The target is the DUF1439 domain-containing protein from Brachymonas denitrificans.

Target sequence: MLSVTGCSGMFSGEQTVFIDGSKLQQKLDTRFPVDKRLLGMFDVTVSNPRLSFDPAANKLGTRLTLATPAVFGLMPAMKGNVDLAYGLRYEPSDHSVRMTNVEVKSVDLKDEKGQGNSRANNALAMVGEQMFQDYTLYKFTASDLEKASKYQYTPTTITVKRNGVDVLLVPRK

Starting binder sequence: SRMVKKLRAQIVLIKVLVSDQTDHVKRLEEQGADPEEIKMAKDFLKPLQKVLAKLQRKLEEELNQ

Predicted structure:
Amino acid sequence: MLSVTGCSGMFSGEQTVFIDGSKLQQKLDTRFPVDKRLLGMFDVTVSNPRLSFDPAANKLGTRLTLATPAVFGLMPAMKGNVDLAYGLRYEPSDHSVRMTNVEVKSVDLKDEKGQGNSRANNALAMVGEQMFQDYTLYKFTASDLEKASKYQYTPTTITVKRNGVDVLLVPRK
Amino acid sequence: SRMVKKLRAQIVLIKVLVSDQTDHVKRLEEQGADPEEIKMAKDFLKPLQKVLAKLQRKLEEELNQ
């Protein structure tokens, strides 16, 4: 449930909507695990998203678990974590908050013996950065924008807080 | 171009995998490994090379529009 925090918006009509971090985490949890086929030949399971908040940088982070089964004669089973860092932007076409400027901070995919491949991990980071650009983190609903019933509002500034995000809504001209 | 960036990243990854498997085959040959083992390693190199060629064609198409 979104909370509306009105601050000084009475004379300008501005409103602040707080999206609780636990709600964002719940949205992520419903999208995982996912199975993907990488490069048309490798099955990958992505799971266990863990959201984090960096108010100082105005960024979110997400840790994901990756796993691939063994492919006999080619590679052993691999498992590890990927750490993402990203900003947020509002997408007006579907009223969503999306990841932007996605950076993969680390990839530590390793086999059963704990052996990794730094070249492959670095290349996988590049693939991951492209996979998550513009990923939809949250979509506003009518109840999320209940103040819009009389005036049209446009989300603008998105500010990362310790345990969620604030979205500033301004009246449409 | 988002698609171009995506394809370039995928090509980097598949090139690493092709290189690693190529090196694996060479090590088996230098060690005098069982011919069946060498054949299996070469057979697994083929699908990697096919994926690389496919991605390179897709990239060329995207750049030429």

All structures and outcomes here are computed predictions, plausible but untested by experiment.

## Candidate 1

How does Ile14→Leu/Leu17→Val, in the binder's first helix, affect predicted affinity for the target?

Predicted affinity falls sharply, so the starting design remains the parent, the design on which the next candidate is built. In it, binder Ile14 rests on target Leu39 and binder Leu17 on target Phe42, whereas the candidate cannot be placed reliably. Both substitutions preserve hydrophobicity, which suggests that shape matters at one or both sites.

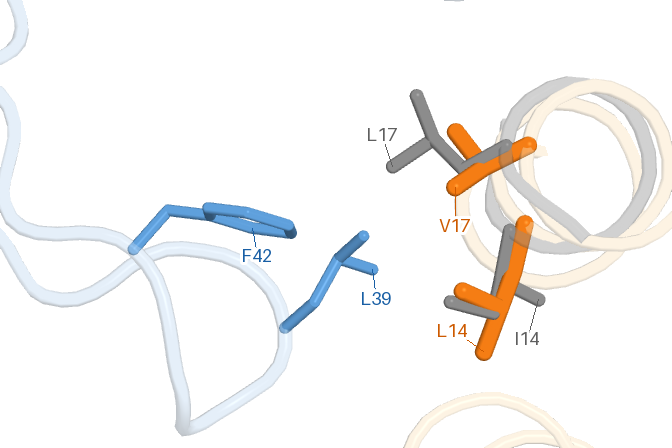
Ile14→Leu/Leu17→Val is overlaid on the parent's pose near target Leu39 and Phe42, with old side chains gray, new ones orange and target residues blue. These views use one predicted model apiece and draw its polar contacts as dashes; the description keeps to bonds found in a majority of the models.

## Candidate 2

Is Lys6→Trp, in the binder's first helix, predicted to be a gain-of-affinity substitution?

Yes, predicted affinity improves greatly, and this candidate becomes the parent. Binder Lys6 lies against target Gln130, while the tryptophan reaches target Val127 and Met131. Its broad ring probably covers this hydrophobic part of the target helix better than a flexible, charged lysine can.

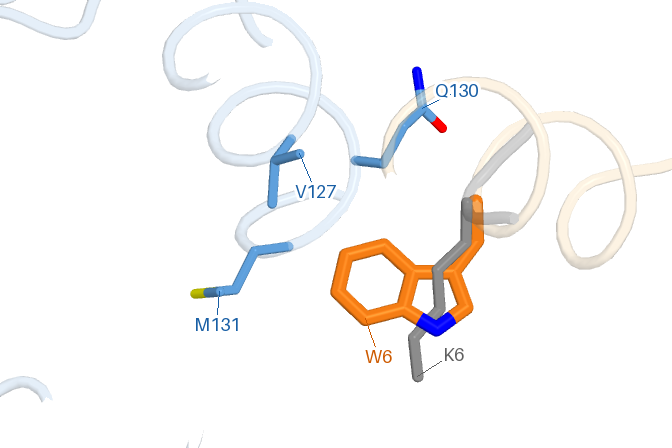
Lys6→Trp is shown with target Val127, Gln130 and Met131.

## Candidate 3

Is the Arg2→Asn/Gln10→Glu variant, altered in the first helix, expected to bind better than the parent?

No, it is a predicted step backward. Binder Arg2 forms a salt bridge with target Asp134 and a hydrogen bond to the backbone of target Gln133. The shorter, neutral asparagine holds no lasting contact, and binder Lys5 also leaves target Gln130. Binder residue 10 touches target Leu39 either way. Losing arginine's interactions is a plausible cause, though glutamate's new charge may contribute.

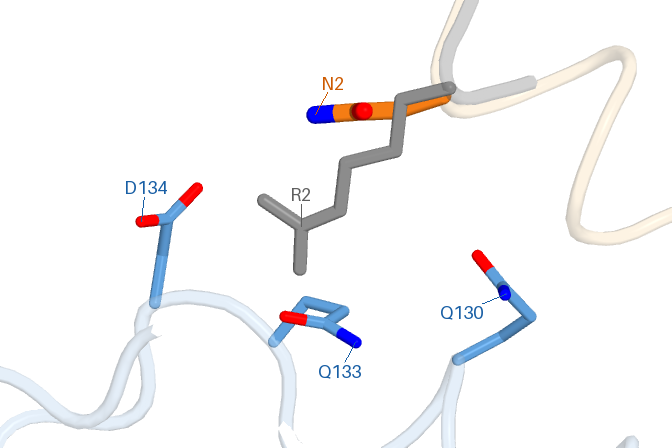
Arg2→Asn is shown with target Gln130, Gln133 and Asp134.

## Candidate 4

What does Leu17→His/Leu48→Gln, with a substitution in each binder helix, do to modelled affinity?

Modelled affinity increases, and both substitutions are carried forward. Binder His17 keeps leucine's contact with target Phe42, while binder Gln48 retains target Met41 and adds Phe42. Binder Ile14, Phe44 and Val51 gain target Phe42, Val71 and Leu39, respectively, although binder Leu13 loses target Leu38. Polar side chains can pack too, and the pair may improve the overall fit, but neither can be credited alone.

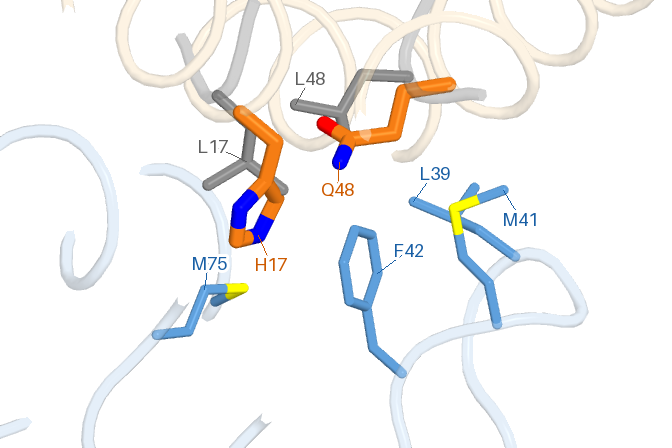
Leu17→His/Leu48→Gln is shown with target Leu39, Met41, Phe42 and Met75.

## Candidate 5

Does Asp20→Gln, in the binder's first helix, bring a gain in predicted affinity?

No, it greatly reduces predicted affinity. Binder Asp20 makes a hydrogen bond to target Asn117 and a salt bridge with target Arg119. Glutamine only grazes that asparagine, and binder Arg2 also stops packing against target Gln133. This polar site appears to need a short, negatively charged side chain.

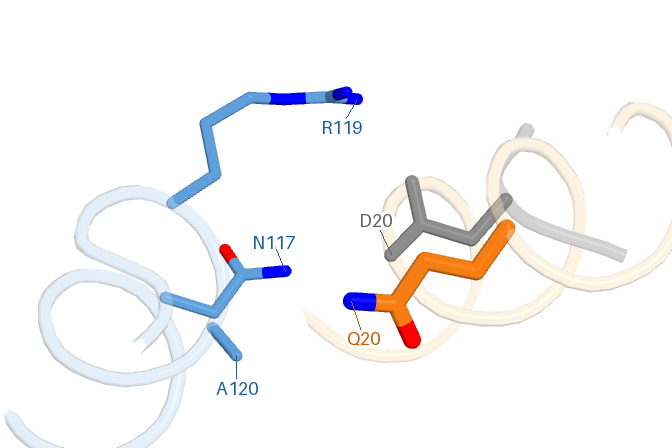
Asp20→Gln is shown with target Asn117, Arg119 and Ala120.

## Candidate 6

Does Ala9→Thr, in the binder's first helix, improve on the parent's predicted binding?

No, the prediction is a large step backward. Binder Ala9 sits against target Met126 and Val127, and with threonine no dependable bound arrangement emerges. The helices may lie too close here for a branched side chain, and threonine also favors a helix less than alanine does.

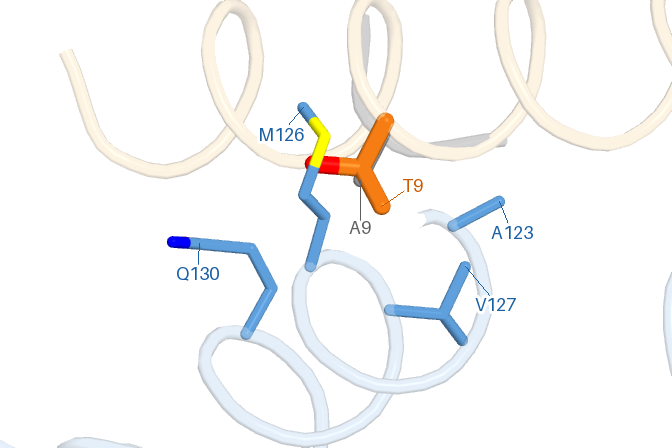
Ala9→Thr is overlaid on the parent's pose near target Ala123, Met126, Val127 and Gln130.

## Candidate 7

How does computed affinity respond to Leu13→Arg/Val16→Leu in the binder's first helix?

Computed affinity drops steeply. In the parent, binder Leu13 nestles among target Leu39, Ala123, Leu124 and Val127, and binder Val16 meets target Arg119 and Ala120. The candidate's placement is uncertain. Burying a charge among hydrophobic residues is probably costly, but the extra bulk at binder position 16 could also matter.

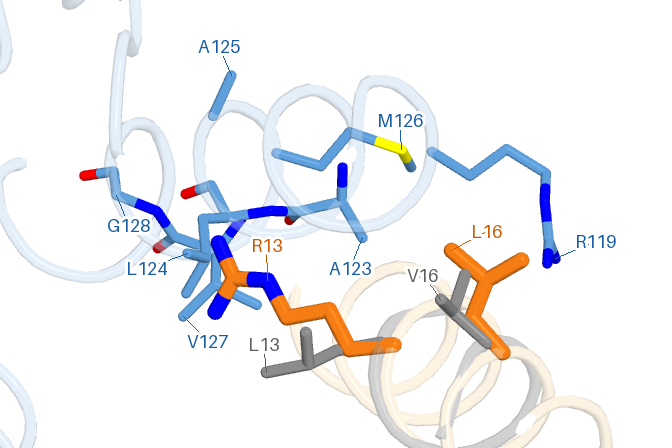
Leu13→Arg/Val16→Leu is overlaid on the parent's pose near target Arg119, Ala123, Leu124 and Val127.

## Candidate 8

Is Gln48→Phe, in the binder's second helix, expected to raise affinity?

No, expected affinity is much lower. Binder Gln48 packs against target Met41 and Phe42, but the phenylalanine variant yields no trustworthy model of the complex. Although these neighbors are hydrophobic, a large, rigid ring may not fit where flexible glutamine does.

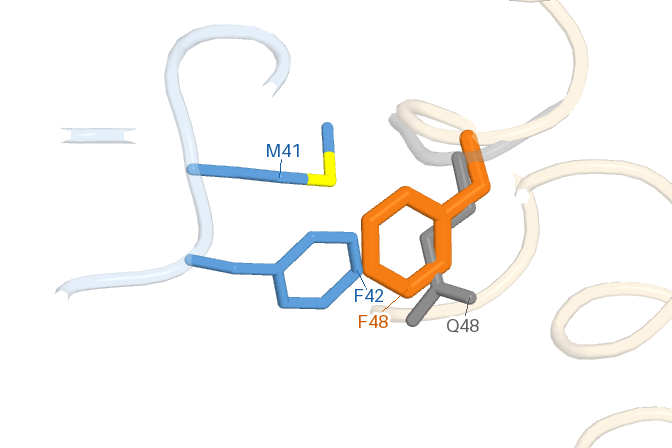
Gln48→Phe is overlaid on the parent's pose near target Met41 and Phe42.

## Candidate 9

Is Val12→Phe, in the binder's first helix, a predicted improvement over the parent?

No, predicted binding is weaker. Binder Val12 touches target Ala123 and Met126, and phenylalanine keeps both while adding target Asn122. The contacts do not explain the decline, but they illustrate that touching more of the target need not help.

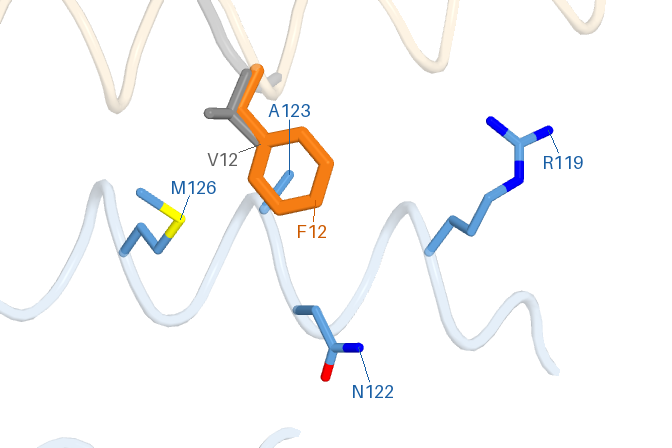
Val12→Phe is shown with target Arg119, Asn122, Ala123 and Met126.

## Candidate 10

What effect does Trp6→Asn/Phe44→Trp, spanning both binder helices, have on predicted affinity?

Predicted affinity decreases greatly. Binder Trp6 covers target Val127, Gln130 and Met131, whereas asparagine merely brushes that glutamine. Binder Trp44 keeps phenylalanine's contacts with target Val71, Leu74 and Met75 and adds target Met41 and Phe42. Binder Met40 gains target Leu74, while binder Val51 loses target Leu39. Given candidate 2, removing binder Trp6 is a likely cause, though the effect at position 44 is not isolated.

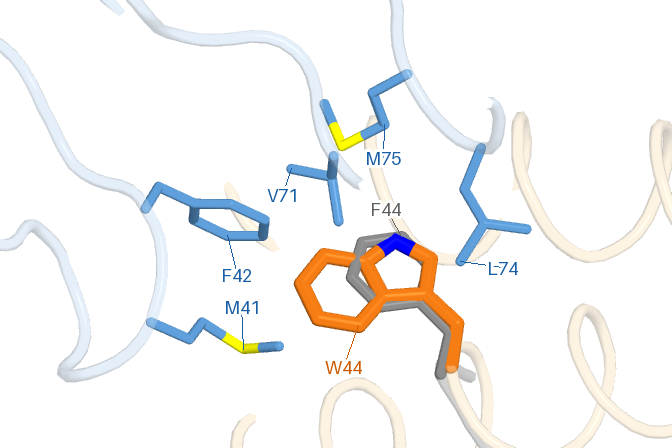
Phe44→Trp is shown with target Met41, Phe42, Val71, Leu74 and Met75.

## Candidate 11

Does Phe44→Leu/Gln48→Leu, in the binder's second helix, give a gain in modelled affinity?

No, it reduces modelled affinity. Binder residue 44 trades target Val71, Leu74 and Met75 for Gly73. Binder residue 48, restored to leucine, keeps target Met41 but exchanges target Phe42 for Leu74. Binder Ile14 also loses target Phe42, while binder His17 and Gln21 gain target Met75 and Leu74, respectively. These gains apparently cannot replace the parent's packing.

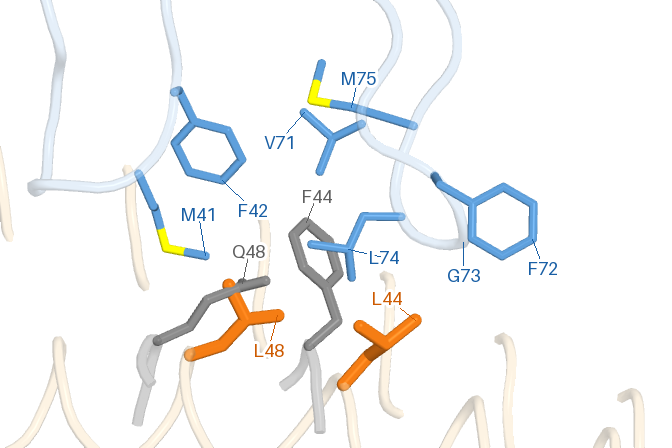
Phe44→Leu/Gln48→Leu is shown with target Met41, Phe42 and Val71 through Met75.

## Candidate 12

Should the Leu13→His/Ala41→Gly variant, altered in both helices, be expected to bind better than the parent?

No, it is predicted to bind far less well. Binder Leu13 occupies the hydrophobic patch around target Leu124, and binder Ala41 just skims target Leu74. The candidate has no reliable position on the target. Histidine may be too polar for that patch, and glycine may loosen the binder's second helix, but their effects cannot be separated.

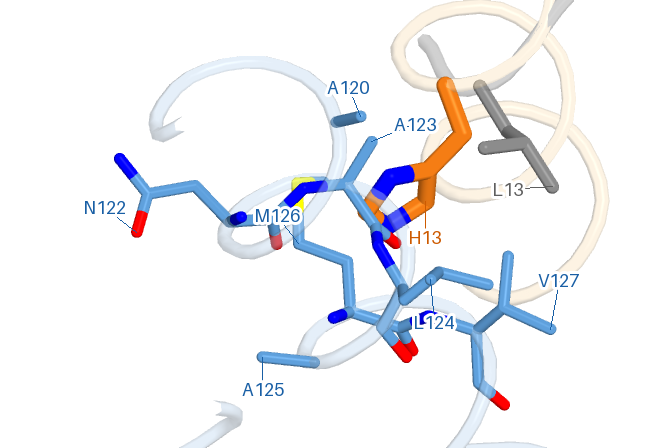
Leu13→His is overlaid on the parent's pose near target Ala120, Ala123, Leu124 and Val127.

## Candidate 13

How does Phe44→Ile, in the binder's second helix, change computed affinity?

Computed affinity decreases sharply. Binder Phe44 spans target Val71, Leu74 and Met75, of which isoleucine retains only the leucine. Binder Gln48 also loses target Phe42. Hydrophobicity alone seems insufficient here, probably because covering this target loop takes the reach of a ring.

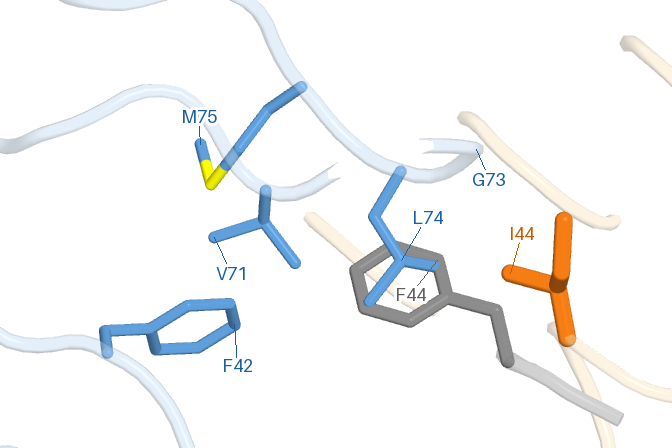
Phe44→Ile is shown with target Phe42, Val71, Gly73, Leu74 and Met75.

## Candidate 14

Is Ile14→Met/Pro47→Ala, with a substitution in each binder helix, predicted to increase affinity?

No, it lowers predicted affinity by a wide margin. Binder Met14 keeps isoleucine's contacts with target Leu39 and Phe42 and adds target Met41, which binder residue 47 only grazes in either form. Binder Arg2 gains packing against target Asp134, binder Phe44 swaps target Val71 for Met41, and binder Gln48 loses target Phe42. These mixed shifts do not clearly explain so large a decline.

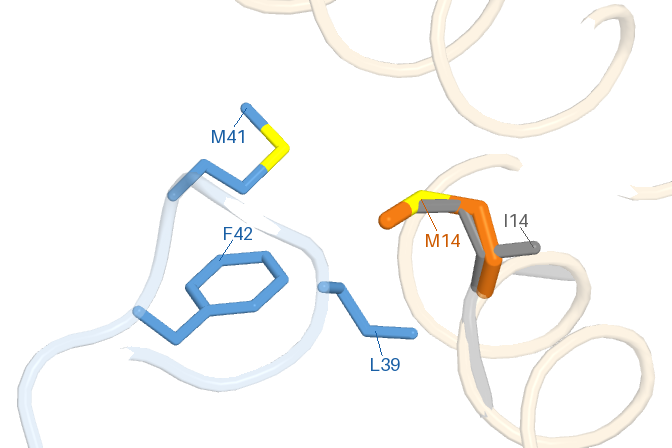
Ile14→Met is shown with target Leu39, Met41 and Phe42.

## Candidate 15

Does the Asp20→Thr/Gln48→Ser variant, altered in both helices, surpass the parent in modelled binding?

No, modelled binding is far weaker. Binder Thr20 gives up aspartate's bonds to target Asn117 and Arg119 and scarcely reaches target Met75. Binder Ser48 loses target Phe42 and only brushes Met41. Binder Leu13 gains target Phe42, but binder Ile14 and Val51 lose target Leu39, and binder Phe44 loses target Met75. The missing charge echoes candidate 5, and serine may also be too short to pack well.

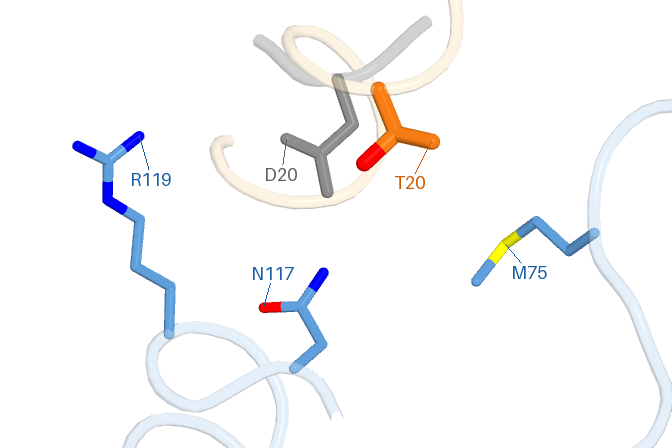
Asp20→Thr is shown with target Met75, Asn117 and Arg119.

## Candidate 16

What happens to predicted affinity with Gln21→Thr/His24→Leu in the binder's first helix?

Predicted affinity increases, and both substitutions are kept. Binder Gln21 lightly touches target Leu74 and Met75, while threonine makes no persistent contact. Binder His24 has no stable target partner, but leucine settles against target Leu74. Binder His17 also gains target Met75, and binder Pro47 now packs against target Met41. Added hydrophobic cover on the target loop plausibly helps, although neither substitution is tested alone.

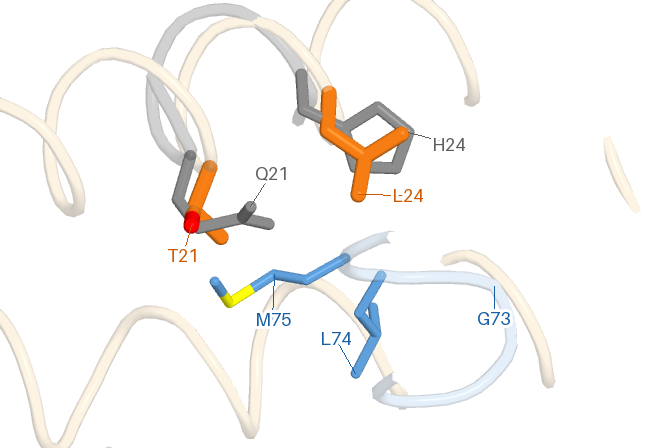
Gln21→Thr/His24→Leu is shown with target Gly73, Leu74 and Met75.

## The resulting design

Candidate 16 is the best overall. It carries Lys6→Trp/Leu17→His/Gln21→Thr/His24→Leu/Leu48→Gln, has a confidently modelled interface and is predicted to bind far better than the starting design.

Final binder sequence: SRMVKWLRAQIVLIKVHVSDTTDLVKRLEEQGADPEEIKMAKDFLKPQQKVLAKLQRKLEEELNQ

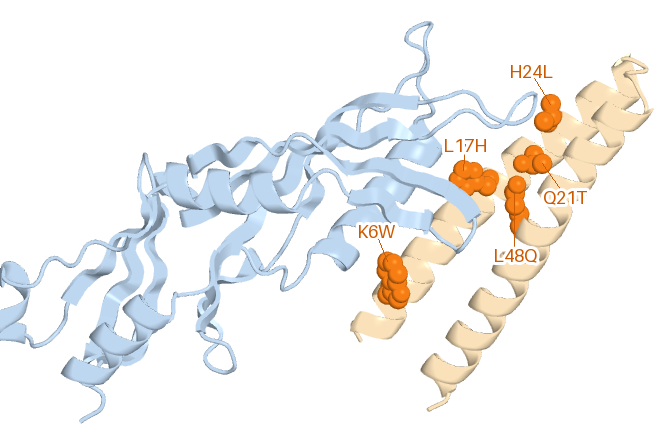
The whole final complex is shown with the target pale blue, the binder pale orange and side chains that differ from the start as orange spheres.

## What this target wants from a binder

Along the target helix, the predictions favor a large aromatic at binder position 6, where tryptophan covers target Val127 and Met131. They also favor small Ala9, compact Val12 and hydrophobic Leu13 on the binder, though the evidence for Leu13 comes from paired substitutions. Charges flank this stretch: binder Asp20 pairs with target Arg119 and Asn117, and binder Arg2, whose importance is less certain, with target Asp134.

Around target Leu39, Met41, Phe42 and the Val71 to Met75 loop, the predictions favor a binder with aromatic Phe44 and aliphatic Ile14, together with the pairs His17 and Gln48, and Thr21 and Leu24. Medium-sized polar side chains can therefore serve here alongside hydrophobic ones.

On the binder, the predictions argue against removing the charge at position 20, adding bulk at 9 or 12, placing phenylalanine at 48, or replacing the ring at 44 with a smaller aliphatic side chain. Polar or charged residues at 13 are probably best avoided too, and neither a conservative substitution nor an extra contact guarantees better predicted binding.